# Side-chain substitutions in a minibinder against a group II intron maturase domain protein

The target was a group II intron maturase-specific domain-containing protein from Bacillota, possibly a single domain of it.

Target sequence: MESETTTEKKKKLKQKLSEYLKRGKAIARPLAETIKRVNEIVRGWINYYIIGMMKQFMVEFGQWLRHKIRVIVMKQWKTPKTIYRNLSIMNRKYGCGFDQESIYKVANSRLGWYRQCGMNVVNYIISPMVLETKIEDGAGLLNPLNYYLR

Starting binder sequence: LSDREIIWQKIVKVAKMIQSGKYSDKEVLDAFEEIYQLTKTKDIDDKGEFFKLAHHKGIVYYKKTKSQDAKRKYLKLLKKMEKDGGLPPFHP

A model of the two together, with the target as the first chain:
Amino acid sequence: MESETTTEKKKKLKQKLSEYLKRGKAIARPLAETIKRVNEIVRGWINYYIIGMMKQFMVEFGQWLRHKIRVIVMKQWKTPKTIYRNLSIMNRKYGCGFDQESIYKVANSRLGWYRQCGMNVVNYIISPMVLETKIEDGAGLLNPLNYYLR
Amino acid sequence: LSDREIIWQKIVKVAKMIQSGKYSDKEVLDAFEEIYQLTKTKDIDDKGEFFKLAHHKGIVYYKKTKSQDAKRKYLKLLKKMEKDGGLPPFHP
């Protein structure tokens, strides 16, 4: 069982990132700026606080972080029309094989941004490797597990 | 290029091979087998994500190919990816 102090440090990391990633402020910034700052925060936390059994947390935290970033990406696209267009372009670029109806349903979903970005179509198109490789004119999102295991 | 980047590039490449329709079933199956072997054998920490992505591309191919022999061969490969990646089984 983790110590209470370790659990508190994990909670504070997510709270800090949640505050920085508040949608009102985050969507107004270039995504590349957001990714750069997120990488700095995560890298600093891993370098300073990691002791012992952190592997499972890095997996779960990575999933949580990527979901937060996907929400920002799709919110910056703003409208269902733009979301549909961009997901369709990426679907073809990466050969994800989703039909237009599936992408249309996701782009026009009434489930709210948080649940919309948890759908398979979004997760497969905006995959972890897509987020890591590069955002145009910026750095890719740091993968916490891979950084931790270096 | 890292092993993760090499495997990712090959997954994107086979997906484009499928989209183009210019490649034989053997060429596509060989490409997927290479991806499987690299993902299985290389010392990468997130093998499950690569098996998941490759598995999805394979399902796309399975639904597209007209060859029953290719479907049977590919289903065997999908089952190996499911086992090694801890993925939900595909039910054709």
């Amino acid at each position: 069982m983790e110590s209470e102090t370790t659990t508190e440090k994990k909670k504070k990391l997510k709270q800090k990132l949640s505050e920085y990633l508040k949608r009102g402020k985050a969507i107004a910034r270039p995504l590349a700026e957001t990714i750069k700052r997120v990488n700095e925060i995560v890298r600093g936390w891993i370098n300073y606080y990691i002791i012992g059994m952190m592997k499972q947390f890095m997996v779960e935290f990575g999933q949580w972080l990527r979901h937060k970033i996907r929400v920002i990406v799709m919110k910056q696209w703003k409208t269902p029309k733009t979301i549909y267009r961009n997901l369709s372009i990426m679907n073809r670029k990466y050969g994800c094989g989703f039909d237009q109806e599936s992408i249309y349903k996701v782009a026009n979903s009434r489930l709210g941004w948080y649940r919309q970005c948890g759908m398979n179509v979004v997760n497969y198109i905006i995959s972890p490797m897509v987020l890591e490789t590069k955002i145009e004119d910026g750095a890719g999102l740091l993968n916490p597990l891979n950084y931790y295991l270096r | 290029l890292s092993d993760r980047e090499i495997i990712w590039q090959k997954i994107v490449k086979v997906a484009k091979m499928i989209q183009s329709g210019k490649y034989s079933d053997k060429e596509v199956l060989d490409a997927f087998e290479e991806i499987y072997q690299l993902t299985k054998t290389k010392d990468i920490d997130d093998k499950g994500e690569f098996f998941k992505l490759a598995h999805h591309k394979g399902i796309v191919y399975y639904k597209k190919t007209k060859s029953q022999d290719a479907k049977r061969k590919y289903l065997k490969l999908l089952k190996k990816m499911e086992k090694d990646g801890g993925l939900p089984p595909f039910h054709p």

All structures and outcomes here came from computational prediction, not from measurement.

## Round 1: Q19N

Q19, in the binder's first helix, formed a hydrogen bond to the backbone of target R92. Q19N was predicted to make binding weaker, so the starting design remained the current lead.

The variant could not be placed reliably on the target. Asparagine keeps the amide but is one carbon shorter, so reach may have mattered, although there was no dependable structure to confirm this.

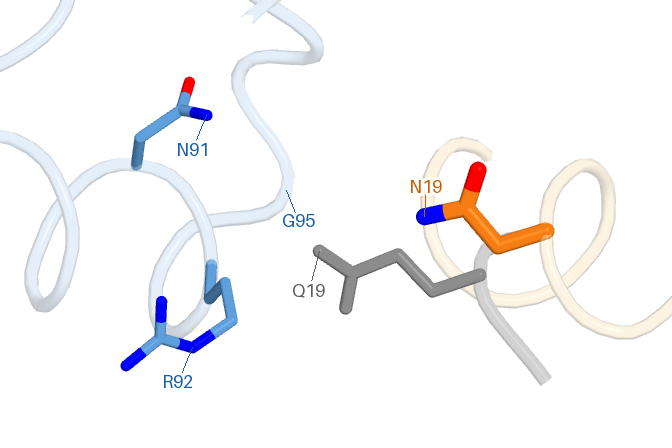
Binder Q19N beside target N91, R92 and G95, with the old side chain in gray, the new one in orange and target residues in blue. Dashes in these pictures mark polar contacts in a single prediction; a bond that most other predictions lack is treated as absent in the text.

## Round 2: K16R

Binder K16, also in the first helix, only grazed target K93. With K16R included, the binder was expected to underperform the current lead, and lysine stayed.

The modelled pose was too uncertain to read contacts from. Both residues are positive, which suggested a problem with arginine's size or shape rather than net charge.

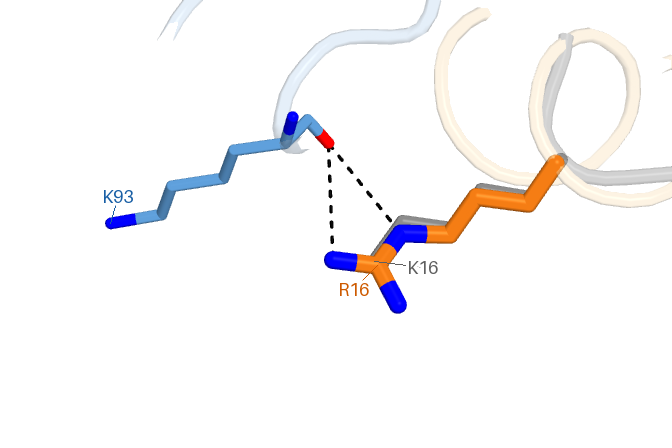
Binder K16R next to target K93.

## Round 3: E49Q

E49, in the binder's third helix, rested against target P128. The computed verdict on E49Q was an impaired binder, and the substitution was dropped.

No trustworthy arrangement of the complex emerged. Glutamine is nearly the same shape as glutamate but neutral, so the negative charge may have been useful, even though E49 had shown no salt bridge to the target.

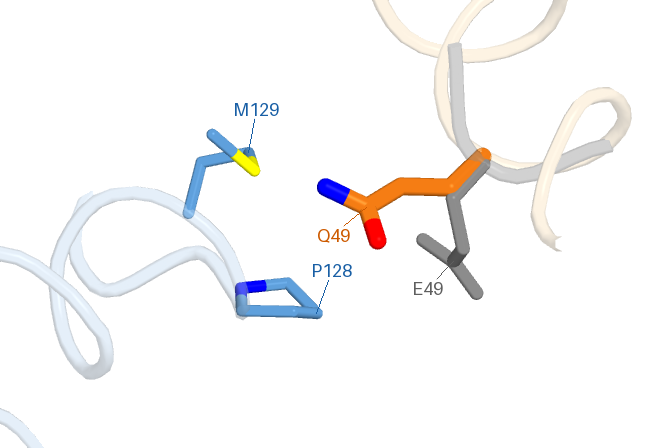
Binder E49Q with target P128 and M129.

## Round 4: K57R

K57, in the binder's third helix, hydrogen-bonded to the backbone of target Y94 and lay against target G95 and C96. K57R made predicted binding much stronger, and this variant became the current lead.

R57 kept the bond to Y94 and the contact with C96, though not the packing against G95. Elsewhere, binder K16 gained a hydrogen bond to the backbone of target K93. Arginine's flat guanidinium group spreads its hydrogen-bond donors widely, which probably suited the exposed backbone carbonyls where this target helix gave way to a loop.

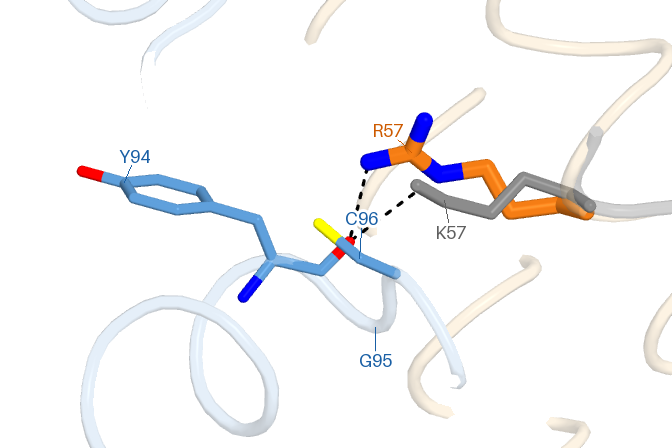
Binder K57R beside target Y94, G95 and C96.

## Round 5: H56Y

The neighboring binder residue, H56, hydrogen-bonded to the backbone of target C96 and nestled against target C96, F98 and Y124. As long as it carried H56Y, the binder was predicted to fall short of the current lead, so histidine was retained.

Y56 touched the same residues but lost the hydrogen bond. Tyrosine supplied an aromatic ring, yet its hydroxyl probably sat too far out to replace a histidine ring nitrogen.

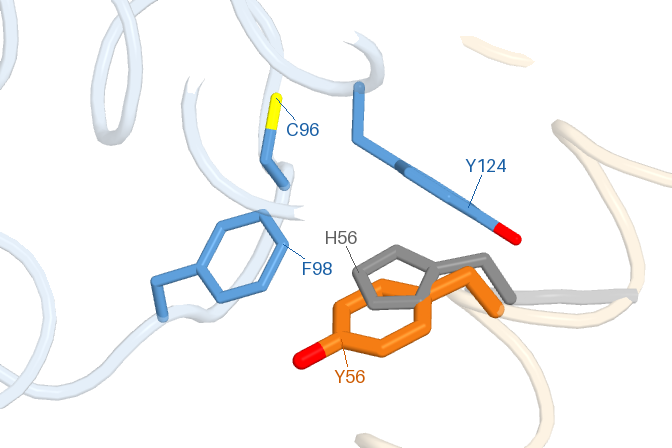
Binder H56Y among target C96, F98 and Y124.

## Round 6: D43Y

D43 lay in a binder loop and had no consistent contact with the target. The prediction for D43Y was a roughly equivalent binder, and the current lead was unchanged.

Y43 found no steady partner either. A large aromatic side chain apparently offered little without a surface to settle against.

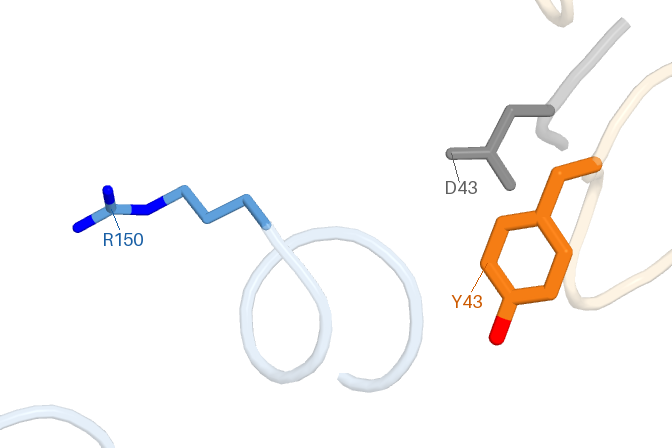
Binder D43Y with target R150.

## Round 7: H56V

In the current lead, binder H56 still combined a hydrogen bond to the target C96 backbone with packing against target C96, F98 and Y124. H56V made modelled binding much weaker and was rejected.

V56 retained only the contact with Y124. Binder R57 gained packing and a backbone hydrogen bond at target G95, and binder F90 reached target N123, but these did not compensate. Tyrosine had given up the hydrogen bond, whereas valine also gave up much of the packing, a plausible reason for the larger penalty.

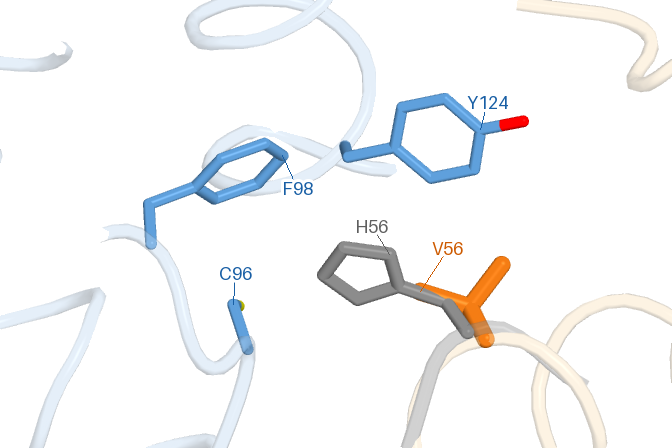
Binder H56V among target C96, F98 and Y124.

## Round 8: A15I

A15, in the binder's first helix, sat against target G95. With A15I in place, the binder was expected to trail far behind the current lead, which therefore stood.

I15 touched both Y94 and G95 of the target, while binder K16 lost its hydrogen bond to the target K93 backbone. The bulky, branched side chain probably wedged apart two closely approaching surfaces, so an added contact did not mean a better fit.

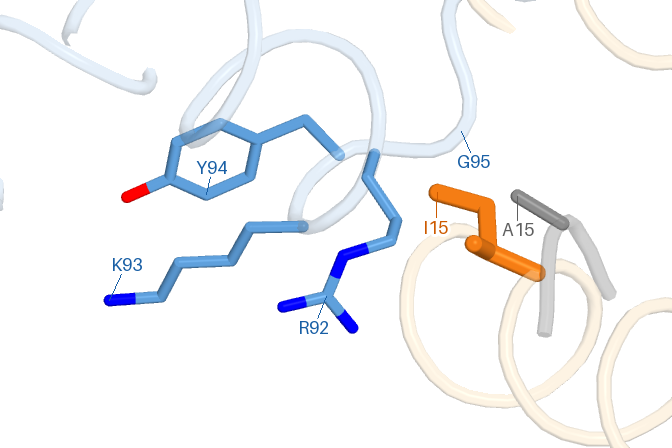
Binder A15I facing target R92, K93, Y94 and G95.

## Round 9: V60H

V60, in the binder's third helix, leaned on target G97. The V60H variant was computed to be an impaired binder and was set aside.

H60 still touched G97, so the contacts did not explain the difference. A compact nonpolar group may simply have fitted this glycine better than a larger, polar ring.

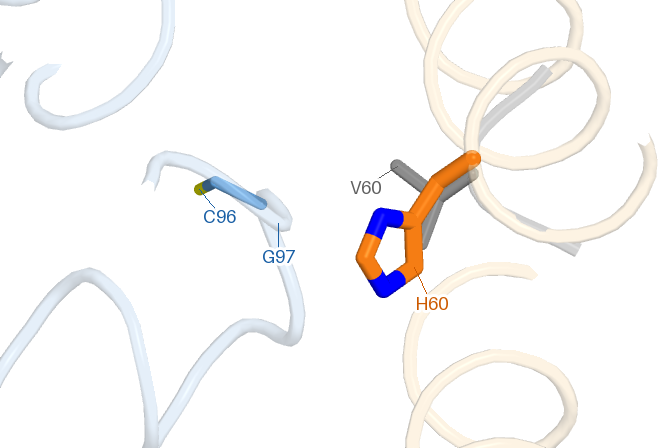
Binder V60H near target C96 and G97.

## Round 10: D45P

D45, in a binder loop, touched target L149. D45P was predicted to strengthen binding, and it joined K57R in the current lead.

P45 kept that contact and added target L145 and N146. Proline's nonpolar ring probably matched the leucines of this target helix better than a charged carboxylate had. Its restricted backbone may also have steadied the loop.

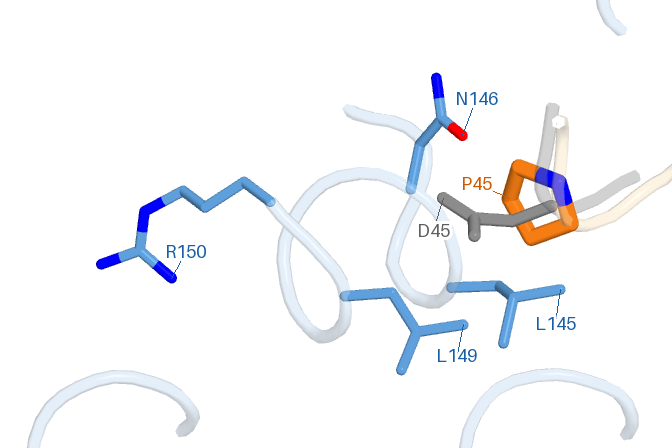
Binder D45P beside target L145, N146, L149 and R150.

## Round 11: L53K

L53, in the binder's third helix, lay against target S127. With L53K included, the binder was predicted to underperform the current lead, so leucine stayed.

K53 contacted target Y124 instead, and binder W8 lost touch with target V130. Placing a charge within the packed interface probably carried a cost for shedding water and disturbed the nonpolar fit nearby.

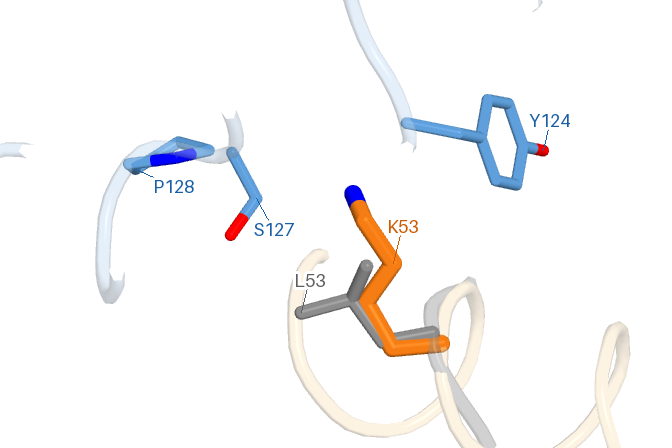
Binder L53K with target Y124, S127 and P128.

## Round 12: A15G

Binder A15 still rested on target G95. A15G made computed binding stronger and was carried forward with K57R and D45P.

G15 itself only brushed G95. However, binder K16 now packed against target K93, and binder R57 gained a hydrogen bond to the G95 backbone while losing its contact with target C96. Removing the methyl group probably let the helix settle closer. The order of glycine, then alanine, then isoleucine was consistent with very limited room here, enough to outweigh glycine's usual cost in a helix.

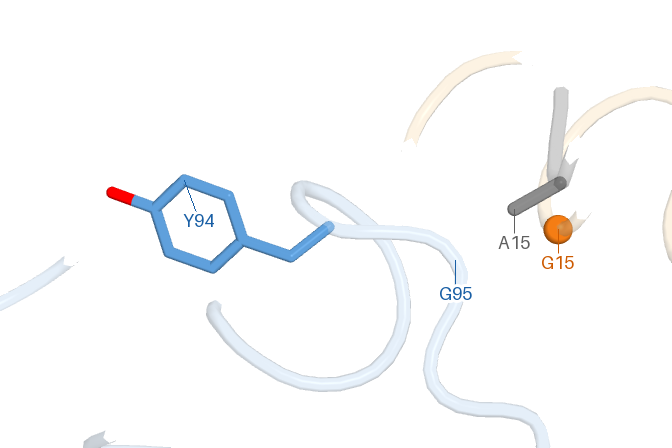
Binder A15G facing target Y94 and G95.

## Round 13: W8F

W8, in the binder's first helix, contacted target Y94, M129 and V130. The modelled verdict on W8F was an essentially equivalent binder, and the current lead kept tryptophan.

F8 held on to Y94 and M129 but not V130. Binder R4 gained contact with target M129 and binder R57 with target C96, while binder Q19 lost its bond to the target R92 backbone. The smaller ring seemed to cover enough of this hydrophobic patch, with gains and losses roughly cancelling.

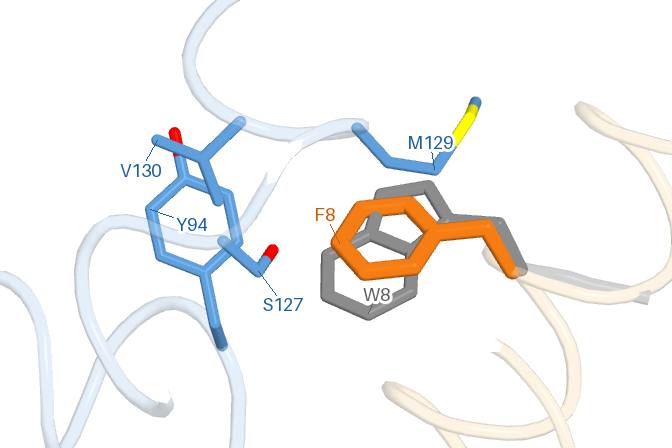
Binder W8F among target Y94, S127, M129 and V130.

## Round 14: E5I

E5, early in the binder's first helix, made only glancing contact with target M129. E5I left predicted binding about the same and was not adopted.

I5 likewise just skimmed M129. The position was probably too peripheral for a hydrophobic side chain to bury much surface.

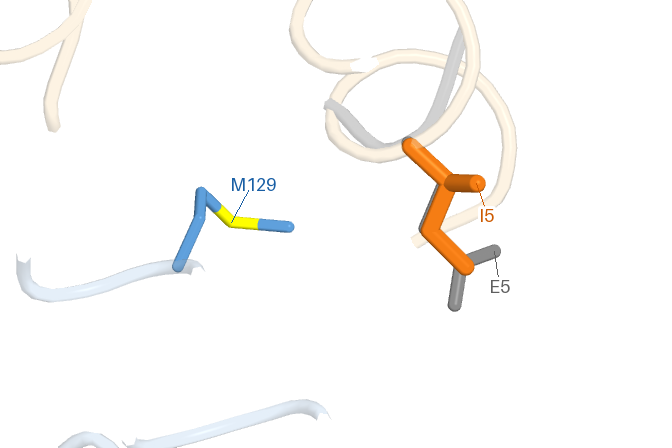
Binder E5I near target M129.

## Round 15: V12I

V12, in the binder's first helix, packed against target Y94. With V12I included, the binder was expected to track the current lead closely, and valine was retained.

I12 kept the Y94 contact. Binder R57 picked up target C96, and binder Q19 lost its hydrogen bond to the target R92 backbone. There appeared to be room for an extra carbon but no net reward for it.

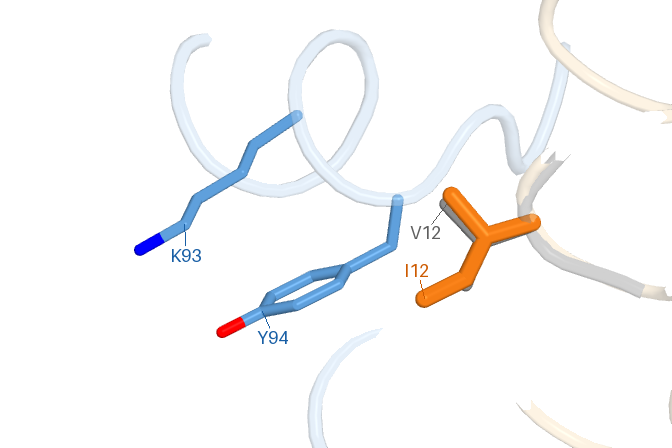
Binder V12I beside target K93 and Y94.

## Round 16: E34D

E34, in the binder's second helix, had no lasting contact with the target. E34D was predicted to give a comparable binder and was not kept.

D34 also stayed clear of the target, although binder R57 gained contact with target C96. Shortening a side chain away from the interface while preserving its charge probably changed little that mattered.

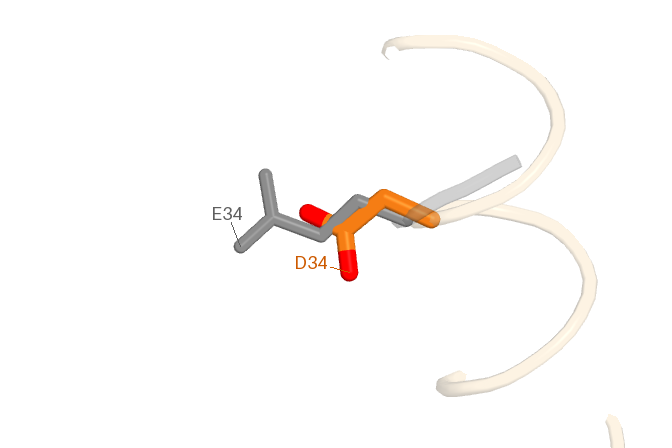
Binder E34D, with no target residue close enough to be drawn.

## Round 17: I18V

I18 belonged to the binder's first helix but did not steadily engage the target. I18V made no appreciable difference to predicted binding, so the current lead stood.

V18 made no regular contact either. Binder Q19 exchanged its hydrogen bond to the target R92 backbone for packing against target G95. As with W8F and V12I, that bond disappeared without a net penalty, suggesting that its loss alone would not explain the Q19N result.

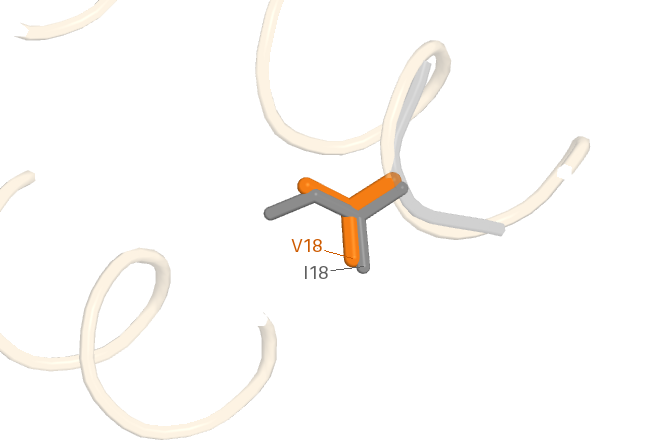
Binder I18V, with no target residue near enough to be shown.

## The best design

The best design combined A15G, D45P and K57R. It was predicted to bind far better than the starting design, and its interface was modelled with confidence.

Final binder sequence: LSDREIIWQKIVKVGKMIQSGKYSDKEVLDAFEEIYQLTKTKDIPDKGEFFKLAHHRGIVYYKKTKSQDAKRKYLKLLKKMEKDGGLPPFHP

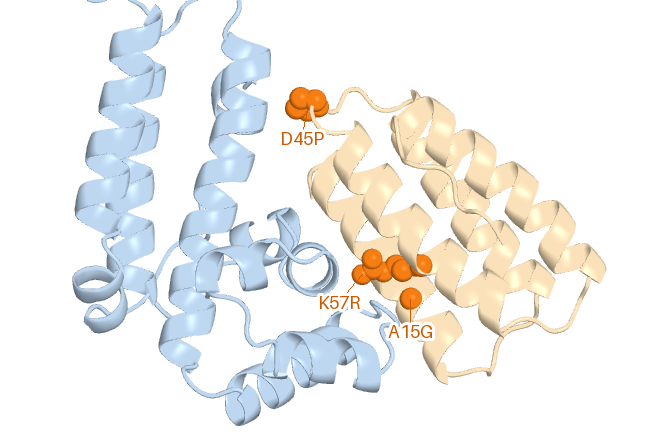
The whole final complex, with the target in pale blue, the binder in pale orange and the substitutions A15G, D45P and K57R as orange spheres.

## What this target wants from a binder

The predictions favored hydrogen bonds to the target backbone from R92 to C96, supplied by binder K16, Q19, H56 and R57. Arginine was much preferred to lysine at binder position 57, whereas lysine was preferred at 16, and glutamine beat asparagine at 19. At 56, only histidine among the residues tried both bonded to the backbone and packed against target F98 and Y124. Opposite the target's glycines, compact residues fared best: binder G15 facing G95 and binder V60 facing G97.

Nonpolar contacts carried much of the rest. The models favored proline at binder position 45 against target L145 and L149, and leucine at 53 against target Y124 and S127. They accepted tryptophan or phenylalanine at 8 and valine or isoleucine at 12, both beside target Y94. Binder F50 on target M129, binder K52 on target Y124, the salt bridge from binder R4 to target E132 and the hydrogen bond from binder D46 to target N146 also featured, but those binder positions were not varied.

The predictions argued most strongly against bulk at binder position 15 and against losing the ring at 56. They also disfavored lysine at 53, histidine at 60 and neutral glutamine in place of E49 beside target P128. Substitutions at binder positions 5, 18, 34 and 43, at or beyond the edge of the interface, brought no predicted benefit.